# Side-chain substitutions in an antibody against a cytochrome b5 domain protein

An aspartate sits in a loop of our target, a cytochrome b5 heme-binding domain-containing protein from Bacillota. In the starting model, an antibody Fv meets it with both an aromatic ring and a positive charge. Nothing here is measured: all structures and outcomes are computed predictions.

The target sequence: MEEITVEKTFTLKELAHYNGQDGAPAYIAVDGVVYDVSQRSAWKNGQHHGYKAGNDFSEQIKRAPHEKSVLPRLPKVGKLIN

The starting Fv: VH: QVQLQESGPGLVKPSETLSLTCTVSGFSISDDNWHWVRQAPGKGLEWLGVIYSSGKTKYNTPFTSRLTISVDTSKNQFSLKLSSVTAADTAVYYCARSYLGAFDHWGQGTLVTVSS VL: EIVLTQSPDFQSVTPKEKVTITCRASQSVGLLVHWYQQKPDQSPKLLIKHVNELASGIPSRFSGSGSGTDFTLTINSLEAEDAATYYCQQSHKGIYTFGQGTKLEIK

Backbone model:
């Protein structure tokens, strides 16, 4: 059992607040799972090849196999909901 | 290791401007977010404002008309100016660094007394 | 404007007992809540960041929980050295506020 016993959920509007700007953590959603990318150099200032943290990255990651392979090692912070 | 040290006058007259400097060592000031926090004698912590690594500032609402936070990258310092002070501004003033929203490094604090 | 209200304001506690301090936010702050310990004449010290992540060097008897608007700091077996004032702080939307503080004393 993870120490966090309550799974955090995010709407897209809530997720948008975690954009890596102005001290905010940087989160992305992939296939319904929200990941913390704050410590990834590729996501400096919440940006990666023109894509912005705080968004659903599911379609974009299909063209980024290197980024997809990193997902299992990233901290999971919750789930994306509608 | 990051270290922060406040400096400036410990006594300021009413209606004048309180001016403090925080000297940062062990880290480049341009890489992080830098805050001023104060604590009146016997009272709790009060956040004053921040200057982000981007150079953008945000101030706590009561201070928006009186507070200026600025950075001097060549000296690795950031500063506080609080205009039109009164006795209510007497406090220990802390500079602090934040990372992902948490204040993980603090200066030792400097007492500023506003008195005639 | 987000207000953090701590409870209790003051508590006198016997060593080895469990201590619980609550922090309630006036609106949701997600997971962006942090806890500090401050002893007399000292700077605040980060205890817990992002609800439940212990800061470096902090004993495991400290823990945190909560989300949204309701947060808790727990000291599972109080030590004499834990006598201090404790603050919660939020960082939602790049605005920072502190709770009013909770003073713990040892009986």
């Amino acid at each position: 059992m993870e120490e966090i016993t309550v799974e955090k959920t995010f709407t897209l509007k809530e997720l948008a607040h975690y954009n890596g700007q102005d001290g905010a953590p940087a989160y992305i959603a992939v296939d319904g799972v929200v990941y913390d990318v704050s410590q990834r150099s590729a996501w400096k200032n919440g940006q990666h090849h023109g894509y912005k943290a705080g968004n659903d990255f599911s379609e974009q990651i299909k063209r980024a196999p290197h980024e997809k392979s990193v997902l299992p090692r990233l901290p999971k912070v919750g789930k994306l909901i509608n | 290791q990051v270290q922060l040290q406040e400096s400036g006058p410990g006594l300021v007259k009413p209606s004048e401007t309180l001016s403090l400097t925080c000297t940062v060592s062990g880290f480049s000031i341009s890489d992080d977010n830098w805050h001023w926090v104060r604590q009146a004698p016997g009272k709790g912590l009060e956040w004053l404002g921040v200057i982000y690594s981007s150079g953008k500032t945000k101030y706590n609402t009561p201070f928006t008309s009186r507070l200026t936070i600025s950075v001097d990258t060549s000296k690795n310092q950031f500063s506080l100016k609080l205009s039109s002070v009164t006795a209510a501004d007497t406090a220990v003033y802390y500079c602090a660094r934040s990372y992902l929203g948490a204040f993980d490094h603090w200066g030792q604090g400097t007492l500023v007394t506003v008195s005639s | 404007e987000i207000v953090l209200t701590q409870s209790p304001d003051f508590q006198s506690v016997t060593p080895k007992e469990k201590v619980t301090i609550t922090c309630r936010a006036s609106q949701s702050v997600g997971l962006l809540v942090h806890w500090y310990q401050q002893k007399p004449d000292q700077s605040p010290k980060l205890l817990i960041k992002h609800v439940n992540e212990l800061a470096s060097g902090i004993p495991s008897r400290f823990s945190g929980s909560g989300s949204g608007t309701d947060f808790t700091l727990t000291i599972n077996s109080l030590e004499a050295e834990d006598a201090a004032t404790y603050y919660c702080q939020q960082s939602h939307k790049g605005i920072y506020t502190f709770g009013q503080g909770t003073k713990l004393e040892i009986k």

HC and LC mark the antibody's heavy and light chains, each numbered sequentially. The aspartate, target D22, lies against HC Y52 and forms a salt bridge with HC K56. HC L100 rests on target P25 and S38, LC L31 meets target K8, and LC L32 touches target Y18 and P25, all in loops. LC H92 and LC K93 lean on target H17, in a helix.

Each candidate makes one substitution in the reference, the best design so far, and is judged against it.

1. What does HC S54H do in CDR-H2? It is predicted to weaken binding. The serine has no steady contact with the target, and the histidine version cannot be placed reliably, so contacts do not explain the loss. Serine stays.

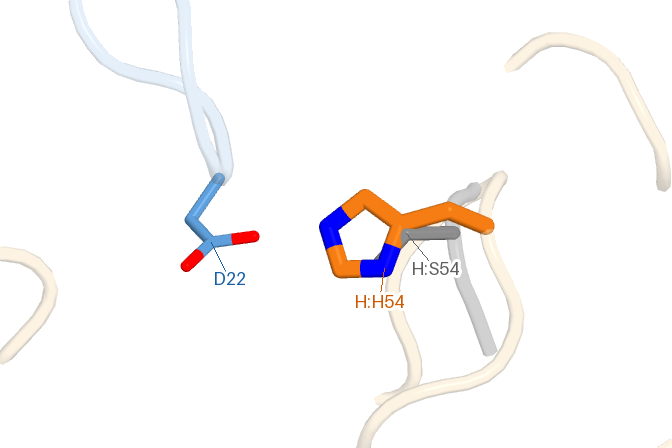
HC S54H, laid onto the earlier design's pose near target D22, with the old side chain in gray, the new one in orange and the target in blue. Each close-up shows one of several predicted models, with close polar atoms joined by dashes; only those that persist from model to model count as bonds in the text.

2. How does LC N52Y fare in CDR-L2? This substitution is predicted to be very harmful and is dropped. The asparagine makes no consistent target contact, yet tyrosine leaves the binding arrangement uncertain. There may be too little room for a large ring.

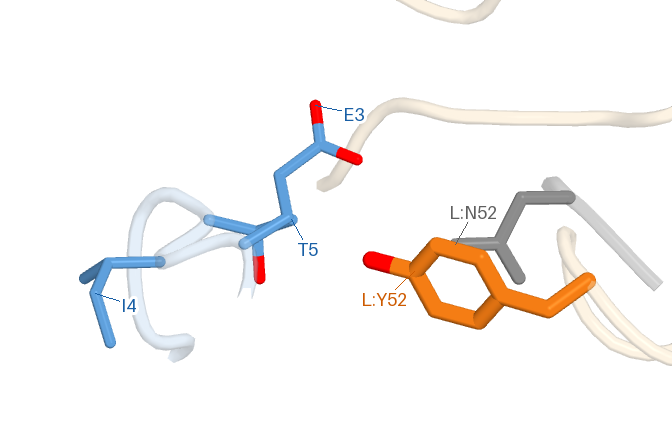
LC N52Y with target E3, I4 and T5.

3. Does CDR-H3 suit the aromatic ring of HC L100F? Predicted binding is much weaker, so leucine remains. It lies against target P25 and S38, while phenylalanine yields no dependable model of the complex. Both are hydrophobic, which points to size or shape as the difficulty.

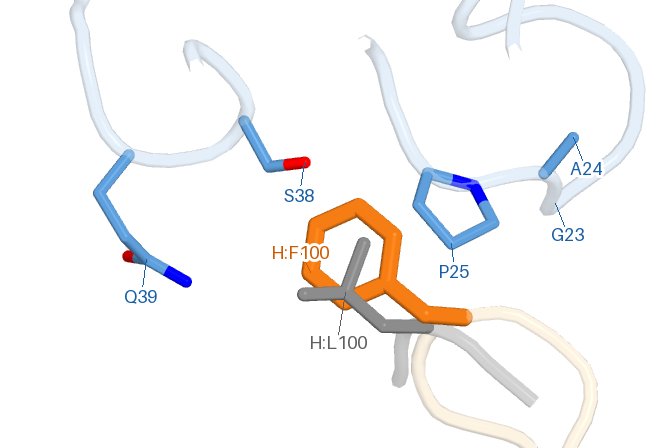
HC L100F with target G23, A24, P25, S38 and Q39.

4. What happens when HC Y52H exchanges one ring for another in CDR-H2? The exchange is predicted to weaken binding sharply and is not kept. Tyrosine rests against target D22, but with histidine the antibody has no clear placement. A smaller, more polar ring may cover this loop less well.

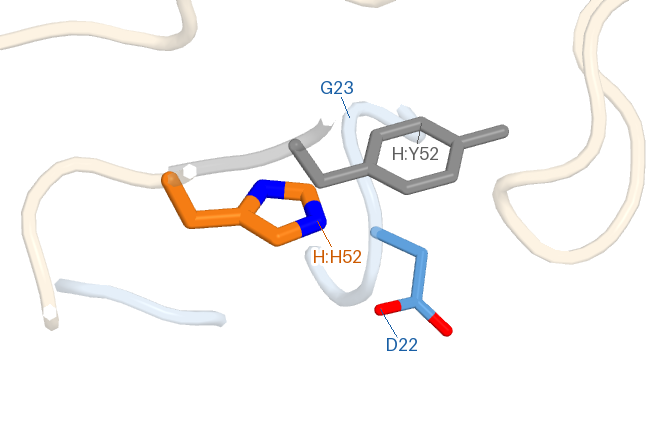
HC Y52H beside target D22 and G23.

5. What comes of adding a side chain in CDR-L3 with LC G94N? It is predicted to do considerable harm, and glycine stays. The glycine only grazes target D22, and the asparagine candidate gives no trustworthy contacts. The position may need glycine's small size or its backbone freedom.

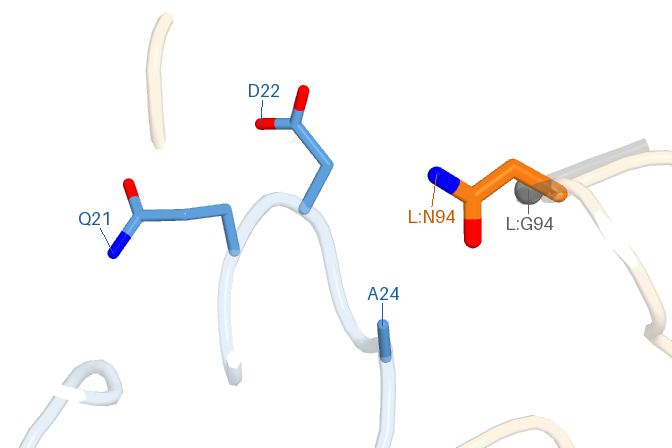
LC G94N with target Q21, D22 and A24.

6. How does removing a hydroxyl with HC Y52F affect the design? The substitution is predicted to strengthen binding, and this candidate becomes the reference. Phenylalanine lies against target D22 as tyrosine does, suggesting that the six-membered ring is enough for this contact. The contacts do not reveal why the candidate improves.

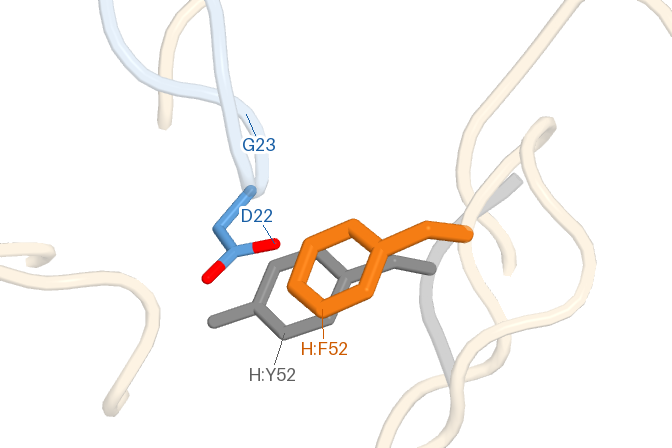
HC Y52F beside target D22 and G23.

7. What about an acid in CDR-L3, through LC G94E? A large loss of binding is predicted, so glycine is retained. Its faint touch on target D22 gives way to an uncertain complex. Glutamate could repel the aspartate, but neutral asparagine also fares badly, making crowding or backbone strain the likelier shared cause.

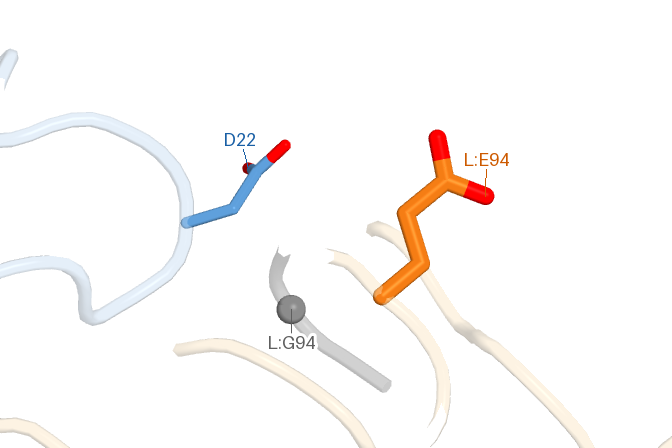
LC G94E near target D22.

8. Does it matter if LC K93G removes the neighboring side chain? The change is predicted to be harmless but brings no gain, so the reference keeps lysine. That lysine now only brushes target H17, and glycine makes no steady contact. There seems to be little to lose.

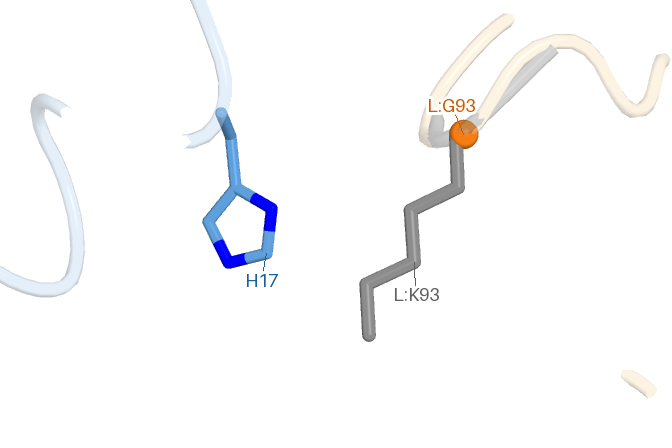
LC K93G near target H17.

9. How does CDR-L1 respond to the longer, more flexible side chain of LC L31M? Binding is predicted to weaken, and leucine stays. Both residues touch target K8 and make a backbone hydrogen bond with target Y18. Methionine also presses against that tyrosine, and LC N52 gains a hydrogen bond to target K8. These additions leave the loss unexplained: more contacts need not mean a better design.

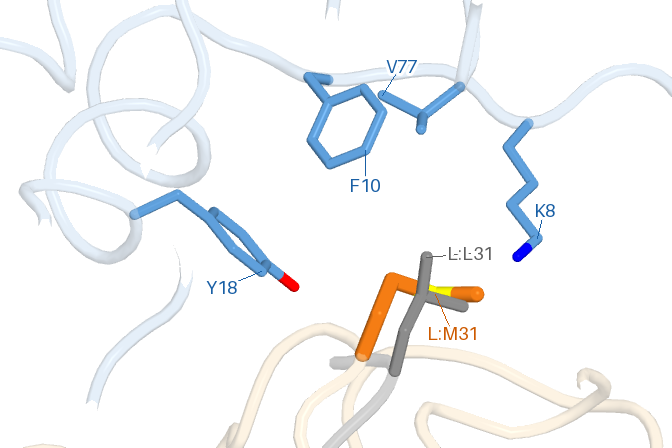
LC L31M with target K8, F10, Y18 and V77.

10. What is the effect of HC K56H in CDR-H2? It is predicted to be strongly harmful and is set aside. Lysine lies along target D22 and forms a salt bridge with it, whereas histidine gives no reliable binding arrangement. Shorter and mostly uncharged at neutral pH, histidine probably cannot replace that pairing.

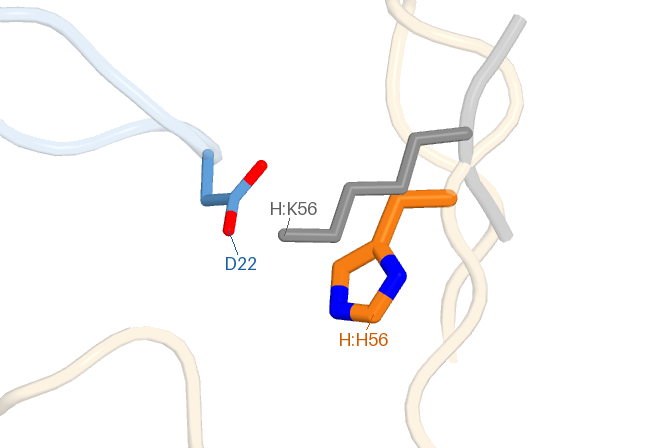
HC K56H beside target D22.

11. What if HC L100A shortens the CDR-H3 leucine? This is predicted to be harmful, leaving the reference unchanged. Alanine keeps the contact with target P25 but loses target S38, although HC F52 now touches target G23. Taken with the phenylalanine result, this suggests that leucine is about the size needed to span the patch.

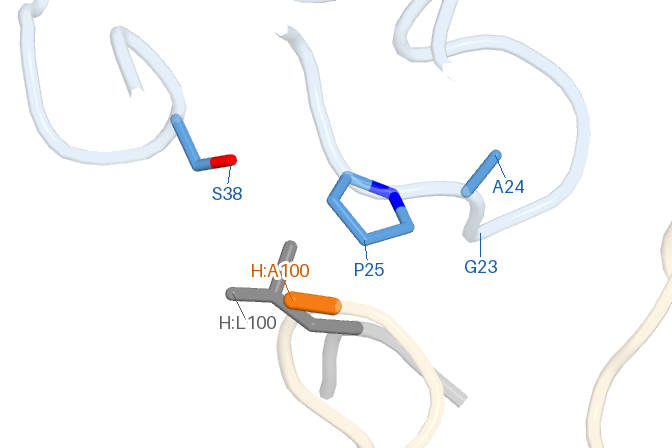
HC L100A with target G23, A24, P25 and S38.

12. One position earlier, how does HC Y99L perform? It is predicted to weaken binding, so tyrosine stays. The ring skims target S38 and Q39, and leucine holds no steady contact. Such light touches offer only a thin explanation for the difference.

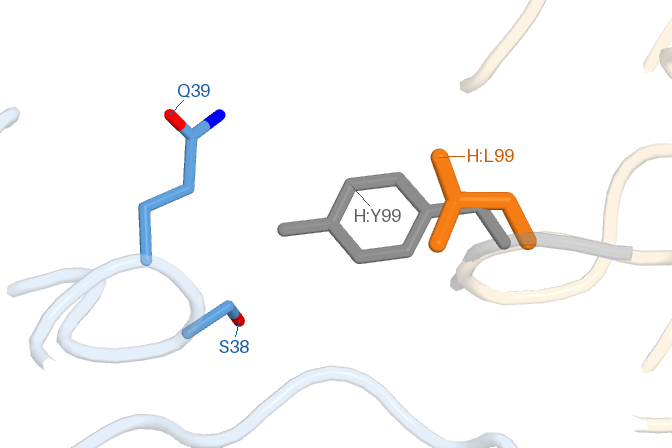
HC Y99L with target S38 and Q39.

13. What does a branched side chain do in CDR-H2, as in HC F52V? Predicted binding falls steeply, and phenylalanine is kept. Its ring covers target D22, while the valine candidate cannot be positioned with confidence. Being hydrophobic is apparently not enough here without the ring's reach and flat face.

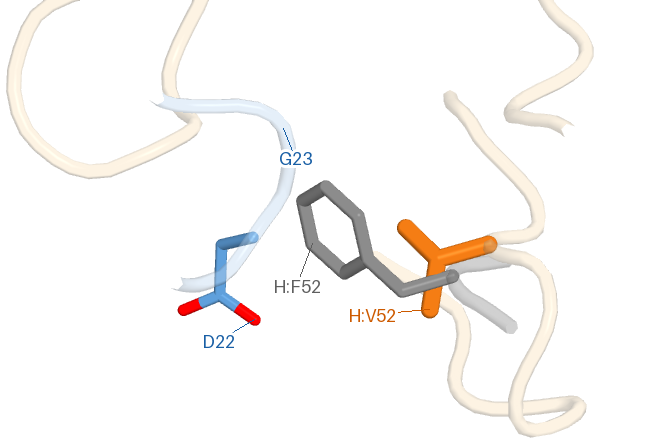
HC F52V beside target D22 and G23.

14. How does LC H92L, a nonpolar replacement in CDR-L3, turn out? It is predicted to be helpful and joins the reference. Both side chains sit against target H17. Leucine may offer that ring a better-fitting surface, with no polar side-chain atoms to pull away from water.

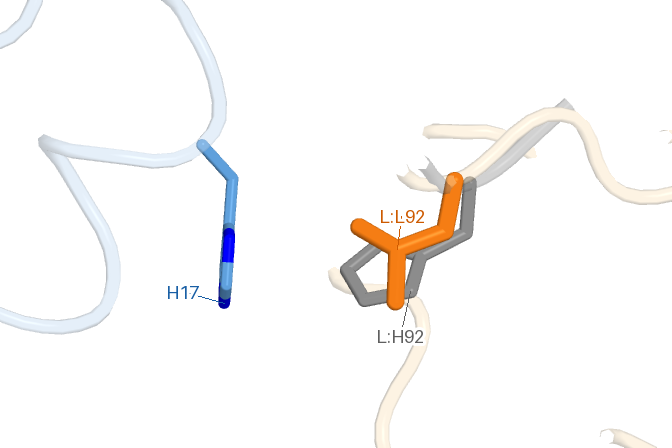
LC H92L beside target H17.

15. What follows when LC G30I adds bulk to CDR-L1? Stronger binding is predicted, and the substitution is carried forward. Glycine scarcely reaches target Y18, but isoleucine lies across target E14, H17 and Y18. LC K93 also settles against target H17. The likely benefit is closer packing where the helix runs into a loop.

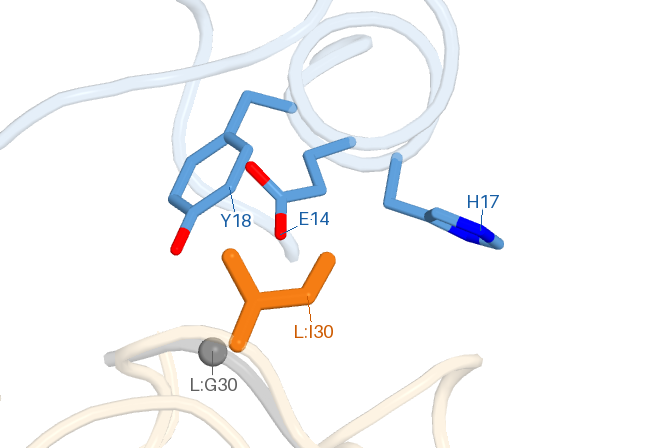
LC G30I with target E14, H17 and Y18.

16. What does HC Y99R do by placing a positive charge in CDR-H3? The predicted effect is neutral, and the reference keeps tyrosine. The ring now only grazes target Q39, and arginine finds no steady partner. Leucine also lacks contacts here yet is predicted to harm an earlier reference, so contact loss alone does not explain this position.

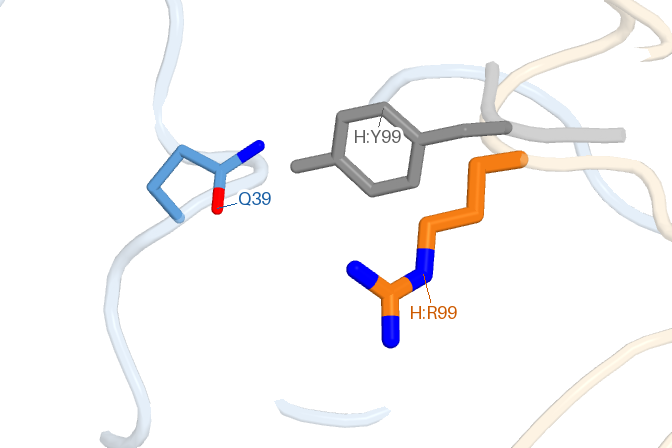
HC Y99R near target Q39.

17. What if HC F52Y restores the CDR-H2 hydroxyl? The reversal is predicted to be harmless, with no gain to displace phenylalanine. Either ring rests on target D22. Phenylalanine's earlier advantage does not show alongside the two LC substitutions, so it may depend on the rest of the design.

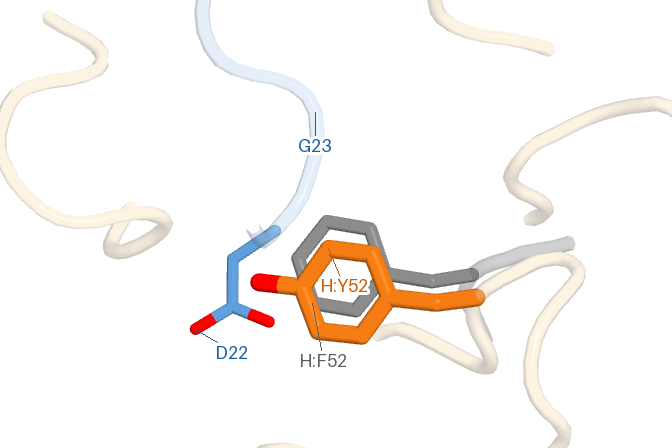
HC F52Y beside target D22 and G23.

18. How does HC F52H fare in this same reference? It is predicted to weaken binding greatly, and phenylalanine stays. Histidine still touches target D22, and HC Y99 gains a hydrogen bond to target Q39, so the contacts do not account for the drop. Across the variants tried, this position appears to prefer a six-membered aromatic ring.

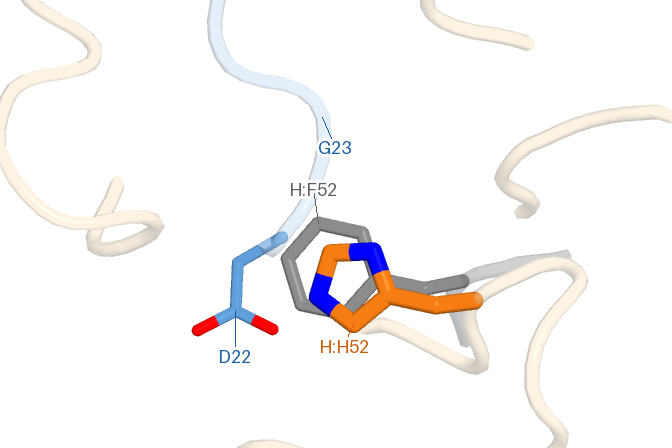
HC F52H beside target D22 and G23.

The best design overall is candidate 15, which carries HC Y52F, LC H92L and LC G30I. It is predicted to bind much more strongly than the start, and its interface is modelled with confidence.

Its sequence: VH: QVQLQESGPGLVKPSETLSLTCTVSGFSISDDNWHWVRQAPGKGLEWLGVIFSSGKTKYNTPFTSRLTISVDTSKNQFSLKLSSVTAADTAVYYCARSYLGAFDHWGQGTLVTVSS VL: EIVLTQSPDFQSVTPKEKVTITCRASQSVILLVHWYQQKPDQSPKLLIKHVNELASGIPSRFSGSGSGTDFTLTINSLEAEDAATYYCQQSLKGIYTFGQGTKLEIK

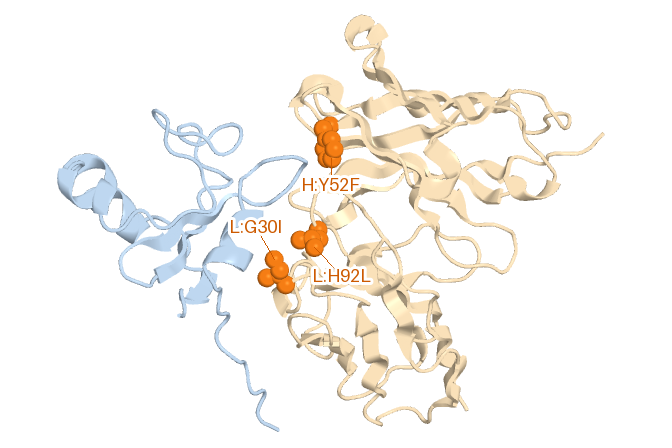
The whole final complex, with the target in pale blue, the antibody in pale orange and the side chains that differ from the start as orange spheres.

So what does this target want from a binder? Around target D22, the predictions favor an aromatic ring together with positive charge: phenylalanine or tyrosine at HC 52, and lysine at HC 56. HC K58 also forms a salt bridge with this aspartate in the final model, though no candidate tests it. Nearby, LC 94 does best as glycine.

Along the helix and adjoining loops, the predictions favor medium-sized, branched hydrophobic side chains. Isoleucine at LC 30 covers target E14, H17 and Y18, leucine at LC 92 meets target H17, and leucine at HC 100 spans target P25 and S38. Leucine at LC 31 touches target K8 and F10 and keeps its backbone hydrogen bond with target Y18.

Other contacts complete the final model. LC L32 lies against target Y18 and P25, while target K8 has a backbone hydrogen bond with LC H50, a hydrogen bond with LC N52 and a salt bridge with LC E53. Of these antibody residues, only LC N52 is varied here.

The predictions tolerate glycine at LC 93 and arginine at HC 99. They disfavor histidine at HC 54, leucine at HC 99, alanine at HC 100 and methionine at LC 31. They weigh most heavily against histidine or valine at HC 52, histidine at HC 56, phenylalanine at HC 100, tyrosine at LC 52, and asparagine or glutamate at LC 94.